How can a binder satisfy a surface where acidic side chains, an arginine, nonpolar groups and open loop backbone all lie close together? That is the problem posed by this site on the MYM-type domain-containing protein of Ligilactobacillus salivarius. The binder here is a nanobody. All structures and binding outcomes below come from computation, and none has been measured.

Target sequence: MMVEKNKFCKNCGKEIVNKYYYLDEDLLDKEKVFCSINCLFRNMLKTGKIEEITVKDYCKDGLSAICKSCNKEYFASDNELRKNKKLIVDRNGNEFCNADCCIDYYINTDEIILGRI

Starting nanobody: EVQLVESGGGLVQPGGSLRLSCAASGRAQRIRVMAWYRQAPGKGRELVAGITDDGRTDYADSVKGRFTISRDNAKNTLYLQMNSLRPEDTAVYYCAAAVIFGPNDDFSRPSNWAYWGQGTLVTVSS

This is the structural model for those sequences.
Amino acid sequence: MMVEKNKFCKNCGKEIVNKYYYLDEDLLDKEKVFCSINCLFRNMLKTGKIEEITVKDYCKDGLSAICKSCNKEYFASDNELRKNKKLIVDRNGNEFCNADCCIDYYINTDEIILGRI
Amino acid sequence: EVQLVESGGGLVQPGGSLRLSCAASGRAQRIRVMAWYRQAPGKGRELVAGITDDGRTDYADSVKGRFTISRDNAKNTLYLQMNSLRPEDTAVYYCAAAVIFGPNDDFSRPSNWAYWGQGTLVTVSS
């Protein structure tokens, strides 16, 4: 017997009726789907796929960070404003200025996939 | 980018010992989690042991009490001390690493690891 199931956003619980998003690495996990890029991004933080960390904490080893999307470079010796800025880092050590840069990279590398009901 | 190179594999008699090493190079200073996996002929890759940069460890039940994972963060090197070796420990042993890891420290999911070594063969036989 086949049981037809509606899809629900894993982050916010809303029923998905049209478009949904998922990570390519979760292709086989039919429940890890999201109603929006924002919900997917929040779930990536919650599950540890990505991490927010300040420039000063991340670069305390003396190495710089370079955004994988826009190539902007950050240093532990930067001014107070820039050193307290939060970067996004993933499991591979890809570094991003912010959510937009992270999302752009993941879309452009086909890590975020669009699905349709 | 990080490169991982395993060494220390070889032929050993049952009950013997081996110590495996995994040297990490490249931007390895930011590696926070590492693990040993193994793959026996005709089988899938399975976790042997995992370790975080702050020293938290986990072991497969089949190796608890016999194997010890450790790391030297200054040298970016992972170790596996294998004692009381058995024929069923025969496998290719792989080093795995990631810059960050999930909040539950799920070492047993191969998809969580960003980097893998080429492997080193361990054969336990008389």

Numbering is sequential along each chain and follows no antibody scheme. Each mutant is made from the parent sequence, meaning the best nanobody so far.

## Mutant 1

Problem: What does N112E/A114P, in CDR3, do to binding?

Solution: It is predicted to strengthen binding, and the mutant becomes the parent sequence. N112 hydrogen-bonds to target R91. E112 lies against the same arginine, with a backbone hydrogen bond and a new salt bridge. P114, like the alanine, rests on target R91 and N92. Charge pairing or a loop stiffened by proline could explain the gain, but the two changes are not separated.

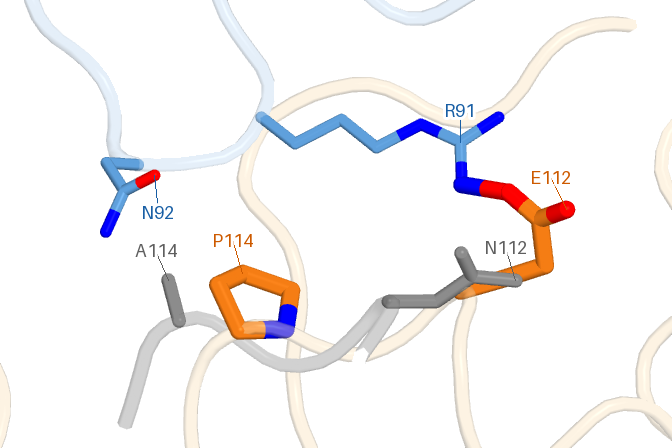
N112E/A114P beside target R91 and N92, with old side chains gray, new ones orange and target residues blue. Only one of the repeated predictions is pictured each time, with dashes for its possible hydrogen bonds; the text counts only contacts that most of the models share.

## Mutant 2

Problem: How does R30Q/V99I, spanning CDR1 and CDR3, compare with the parent sequence?

Solution: It scores far below, with no reliable bound structure, and is set aside. R30 forms salt bridges with target D61 and E95, which neutral glutamine cannot make. V99 sits against target N92 and G93, where isoleucine may be too bulky. Either change could be responsible.

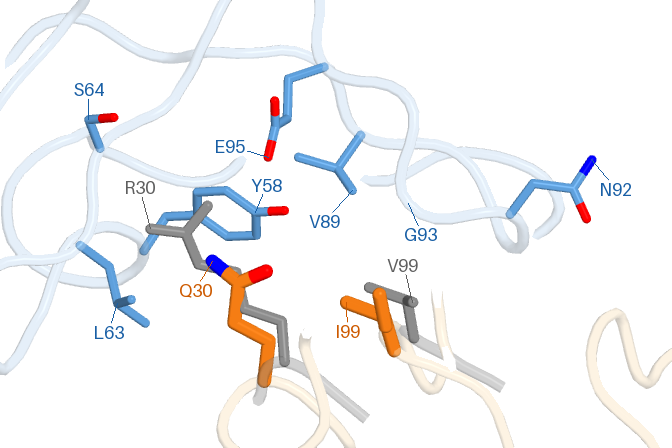
R30Q/V99I near target Y58, N92, G93 and E95.

## Mutant 3

Problem: What follows from R30M alone?

Solution: Predicted affinity is much lower, and the parent sequence stays. Besides pairing with acids, R30 lies against target Y58 and hydrogen-bonds to the backbone of target Y58, L63 and S64. Methionine offers a long chain with neither charge nor hydrogen-bond donors. The mutant cannot be placed confidently, but the result suggests that nonpolar contact is insufficient here.

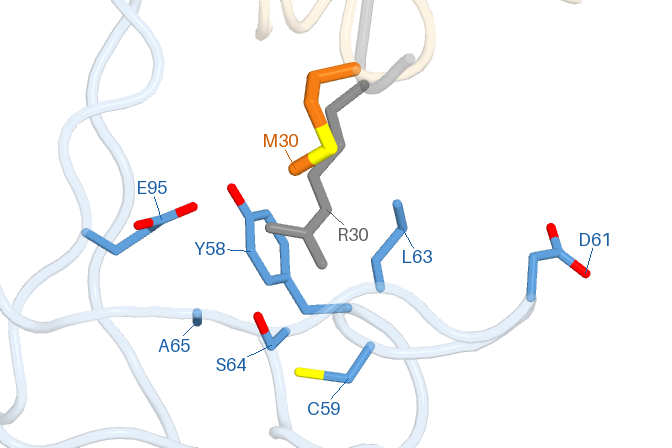
R30M among target Y58, D61, L63, S64 and E95.

## Mutant 4

Problem: What is the effect of adding arginines to CDR1 and CDR3 through Q29R/Y115R?

Solution: The pair is expected to reduce affinity sharply and is dropped. Q29 touches target L63, while Y115 lies on target N92 and hydrogen-bonds to its backbone. Neither partner offers a negative charge, so arginine may suit these spots poorly, though no dependable structure shows which change matters.

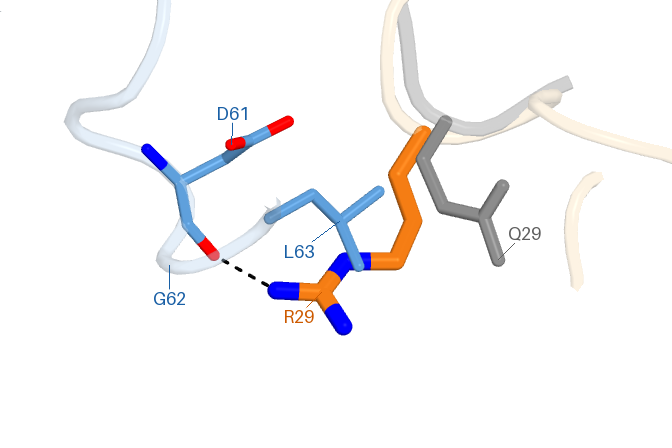
Q29R beside target D61, G62 and L63.

## Mutant 5

Problem: Does the conservative change V99L matter?

Solution: It is predicted to be strongly deleterious, so valine stays. V99 makes a backbone-to-backbone hydrogen bond with target R91 and fits against target N92 and G93. Leucine reaches farther and branches differently, which may push the paired backbones apart. This remains an inference, since the mutant's placement is uncertain.

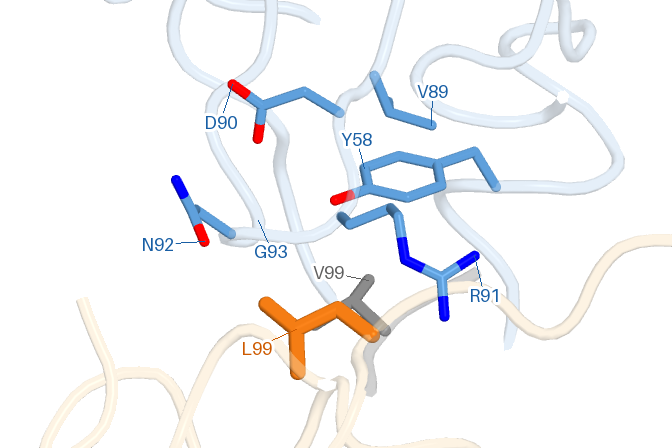
V99L near target R91, N92 and G93.

## Mutant 6

Problem: How does R30Y/I100N fare?

Solution: It is predicted to weaken binding greatly and is not kept. In CDR3, I100 nestles among target I50, E51, V89, D90 and R91. Asparagine would put a polar amide against that partly nonpolar patch, while tyrosine forfeits the salt bridges of R30. No trustworthy complex emerges, and both losses may contribute.

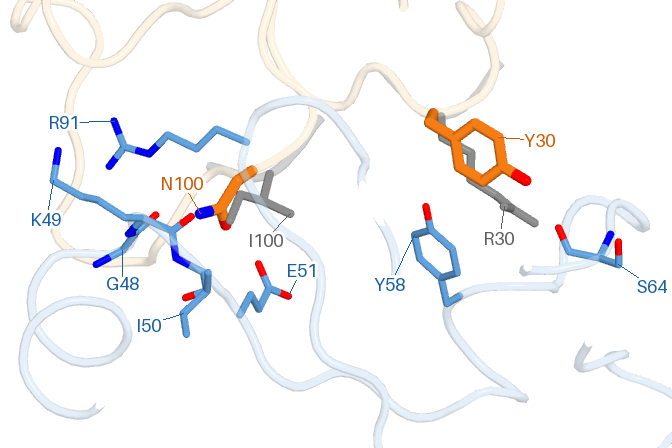
R30Y/I100N laid onto the parent's pose, near target I50, E51, Y58 and R91.

## Mutant 7

Problem: What happens when A98D/I100Q makes CDR3 more polar?

Solution: The mutant scores far below the parent sequence and is discarded. A98 only grazes target R91. Aspartate might in principle pair with that arginine, but no reliable structure supports this. Burying the new charge, or placing glutamine where I100 meets target I50 and V89, could be costly.

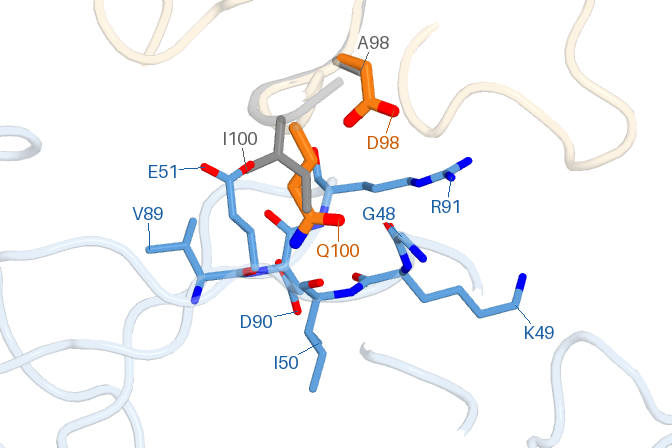
A98D/I100Q superimposed on the parent's pose, with target I50, V89 and R91.

## Mutant 8

Problem: Does R30H/D105W raise or lower predicted affinity?

Solution: Predicted affinity is far lower, the binding geometry is unresolved, and neither change is retained. In the parent sequence, D105 of CDR3 forms a salt bridge with target R91, which tryptophan cannot do. Histidine, short and mostly neutral, is unlikely to bridge target D61 and E95. Both loops therefore probably lose charge pairing.

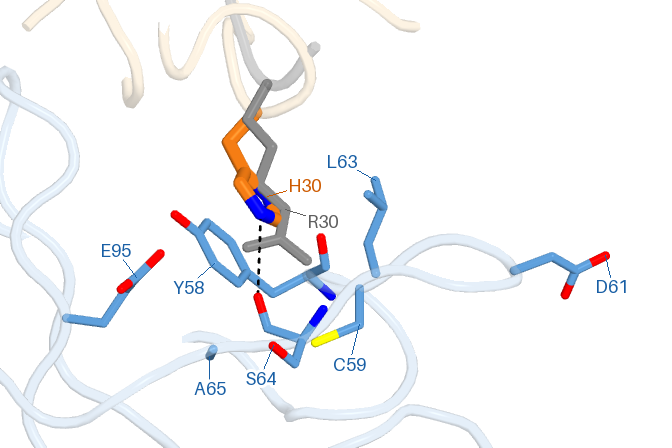
R30H among target Y58, D61, S64 and E95.

## Mutant 9

Problem: What comes of R30K, which preserves the positive charge?

Solution: It is expected to reduce affinity greatly, so arginine remains. Charge alone appears insufficient. Arginine's flat guanidinium group donates hydrogen bonds in several directions, reaching target D61, E95 and the nearby backbone together. Lysine's single ammonium group probably cannot span that network, although its own contacts cannot be assigned with confidence.

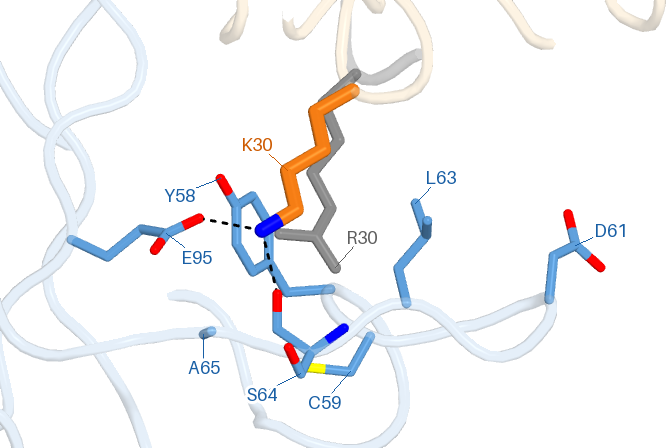
R30K with target Y58, D61, L63, S64 and E95.

## Mutant 10

Problem: How does a more hydrophobic CDR1, from Q29L/R30W, perform?

Solution: The pair is predicted to be highly deleterious and is left behind. Leucine seems a reasonable neighbor for target L63, which Q29 touches, but tryptophan cannot reproduce the charged network of R30. The result fits the other changes at position 30, and without a credible complex or a single change, Q29L cannot be judged.

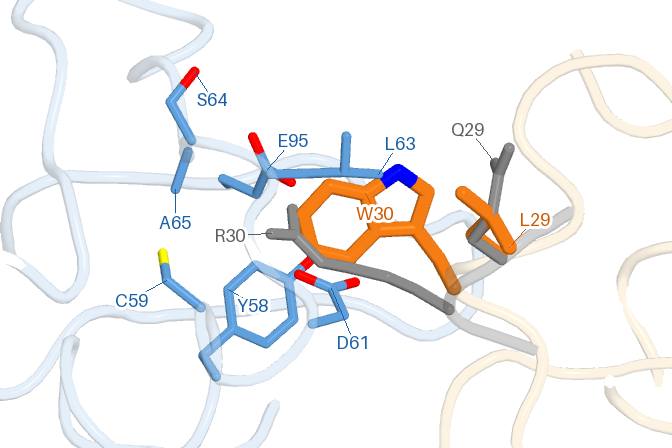
Q29L/R30W laid onto the parent's pose, beside target Y58, D61, L63 and E95.

## Mutant 11

Problem: What does exchanging aromatic rings in CDR3, through W113Y, do?

Solution: It is predicted to be beneficial and enters the parent sequence. Neither ring makes a lasting contact with the target, and neighboring E112 loses its backbone hydrogen bond to target R91. The contacts do not explain the gain, though an effect on loop shape is possible.

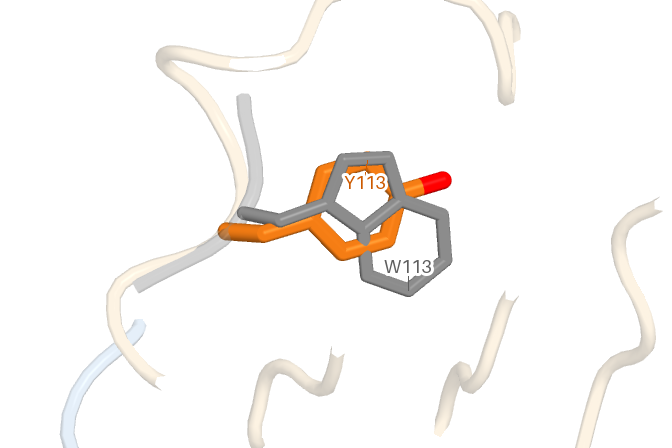
W113Y, with no target residue near enough to be drawn.

## Mutant 12

Problem: Where does R27Y/V99E rank?

Solution: It scores far below the parent sequence, which is retained. In CDR1, R27 forms a salt bridge with target E95 that tyrosine cannot maintain. Glutamate brings length and charge to the place where V99 meets the backbone of target R91. Either could disrupt the interface, and no convincing bound arrangement is found.

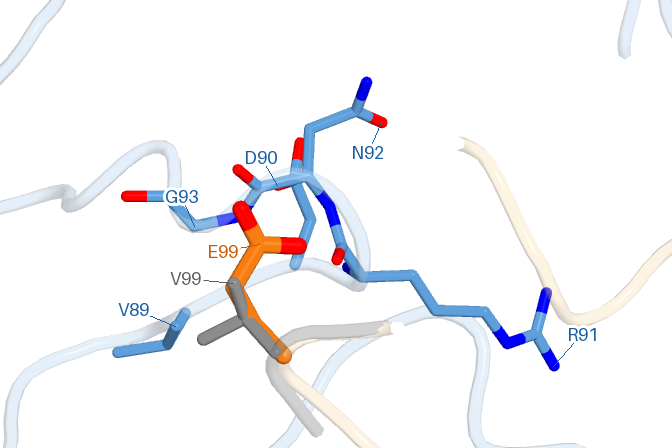
V99E overlaid on the parent's pose, near target D90, R91, N92 and G93.

## Mutant 13

Problem: What is the consequence of R32H in CDR1?

Solution: It is predicted to weaken binding severely and is rejected. R32 forms a salt bridge with target E51, and histidine probably lacks both the reach and the charge to replace it. The mutant has no well-defined placement, but this isolated change suggests that the ion pair matters considerably.

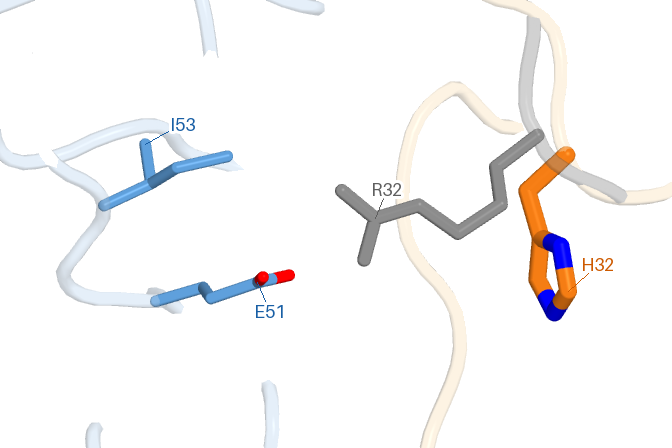
R32H beside target E51 and I53.

## Mutant 14

Problem: How does the nanobody respond to R30F/I100M?

Solution: Predicted affinity falls steeply, leaving the parent sequence unchanged. Phenylalanine might lie against target Y58 as R30 does, but it cannot pair with target D61 or E95. Methionine preserves nonpolar character near target I50 and V89. Its own effect is unknown, since the complex is uncertain and losing R30 could account for the whole drop.

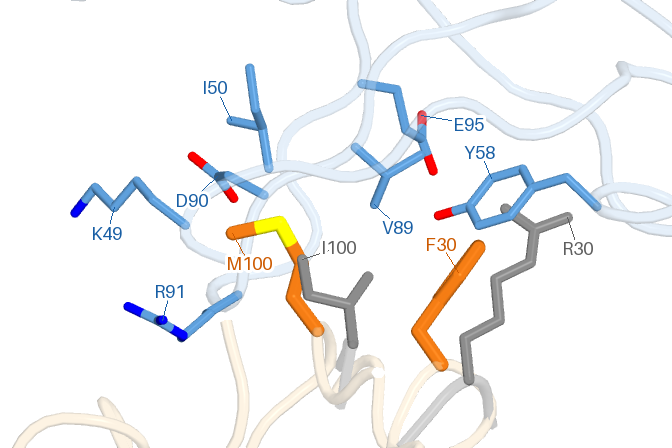
R30F/I100M laid onto the parent's pose, with target I50, Y58, V89 and E95.

## Mutant 15

Problem: What results from I100L/E112Q in CDR3?

Solution: The pair is expected to enhance affinity and is carried forward. L100 occupies the same patch as isoleucine, against target I50, E51, V89, D90 and R91. Q112 still lies on target R91 but loses the salt bridge, while binder D105 regains one with that arginine. Leucine may fit better, or D105 may make the charge at 112 unnecessary, and neither change can take sole credit.

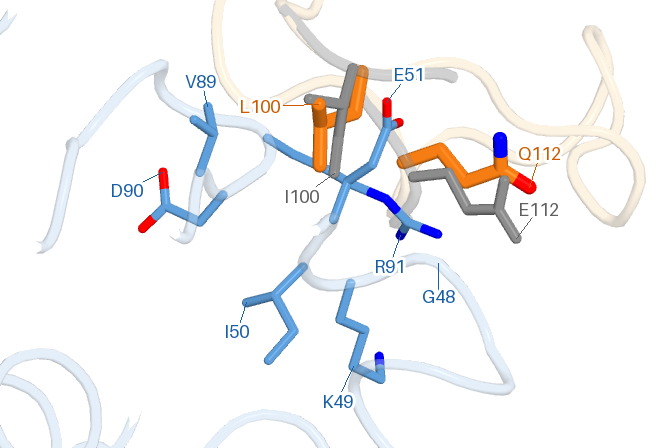
I100L/E112Q near target I50, E51, V89, D90 and R91.

## Mutant 16

Problem: What does R32Y/P114L do to the interface?

Solution: It is predicted to be strongly deleterious and is not adopted. Y32 gives up the salt bridge to target E51 and finds no stable contact. L114 touches target N92 but, unlike proline, not R91. The nanobody also shifts: its Q29 leaves target L63 and hydrogen-bonds to the backbone of target G93, while its R30 loses the bonds to target D61 and the Y58 backbone. Local changes thus seem able to loosen contacts elsewhere.

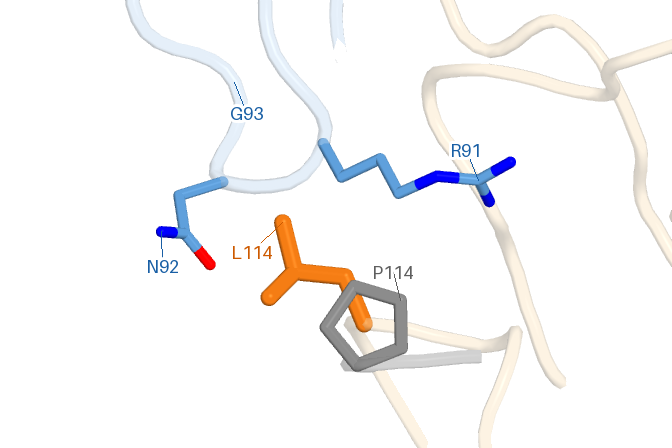
P114L beside target R91, N92 and G93, with the old binder laid onto the new pose.

## Mutant 17

Problem: How does A98V/L100K, in CDR3, compare with the parent sequence?

Solution: It scores far below, lacks a reliable bound structure, and is dropped. Lysine could conceivably reach target E51 or D90, but it would bring a charge to where L100 covers target I50 and V89. Valine adds bulk where A98 only brushes target R91. Charge burial or crowding may be to blame.

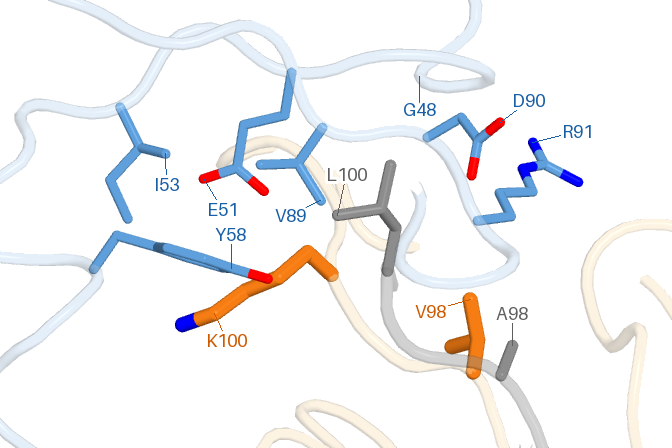
A98V/L100K near target E51, V89, D90 and R91.

## What the target wants

The best design overall is mutant 15, which differs from the start by I100L/N112Q/W113Y/A114P. Its predicted binding is far better than that of the starting nanobody, and its interface is modelled with moderate confidence.

Final sequence: EVQLVESGGGLVQPGGSLRLSCAASGRAQRIRVMAWYRQAPGKGRELVAGITDDGRTDYADSVKGRFTISRDNAKNTLYLQMNSLRPEDTAVYYCAAAVLFGPNDDFSRPSQYPYWGQGTLVTVSS

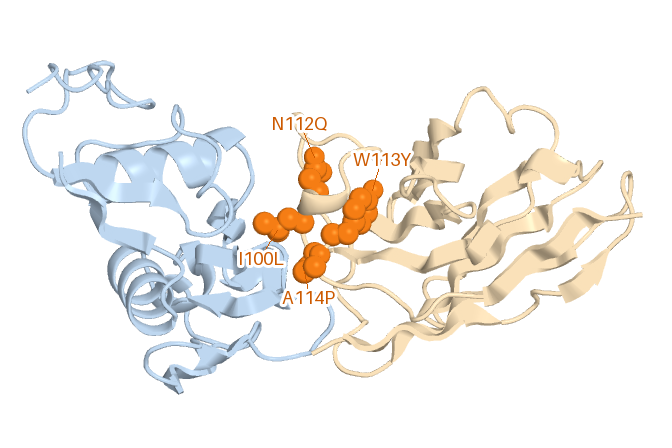
The whole final complex, with the target pale blue, the binder pale orange and side chains that differ from the start as orange spheres.

In CDR1, the predictions favor arginine at position 30, engaging target D61, E95 and the neighboring backbone, and at 32, facing target E51. Binder R27 also pairs with target E95, although its contribution is never isolated.

In CDR3, they favor compact valine at 99, beside target R91 to G93, and a branched hydrophobic residue at 100, leucine in the best design, against target I50 and V89. Binder D105, Q112, P114 and Y115 surround target R91 and N92 with a countercharge, close packing and a hydrogen bond, though binder R109 leaves a like charge near that arginine. Tyrosine is preferred to tryptophan at 113 without any steady target contact.

The predictions argue against replacing R30, even with lysine, removing the charge at 32, or enlarging V99. Polar or charged residues at 100 also look unfavorable, although that evidence comes only from paired changes.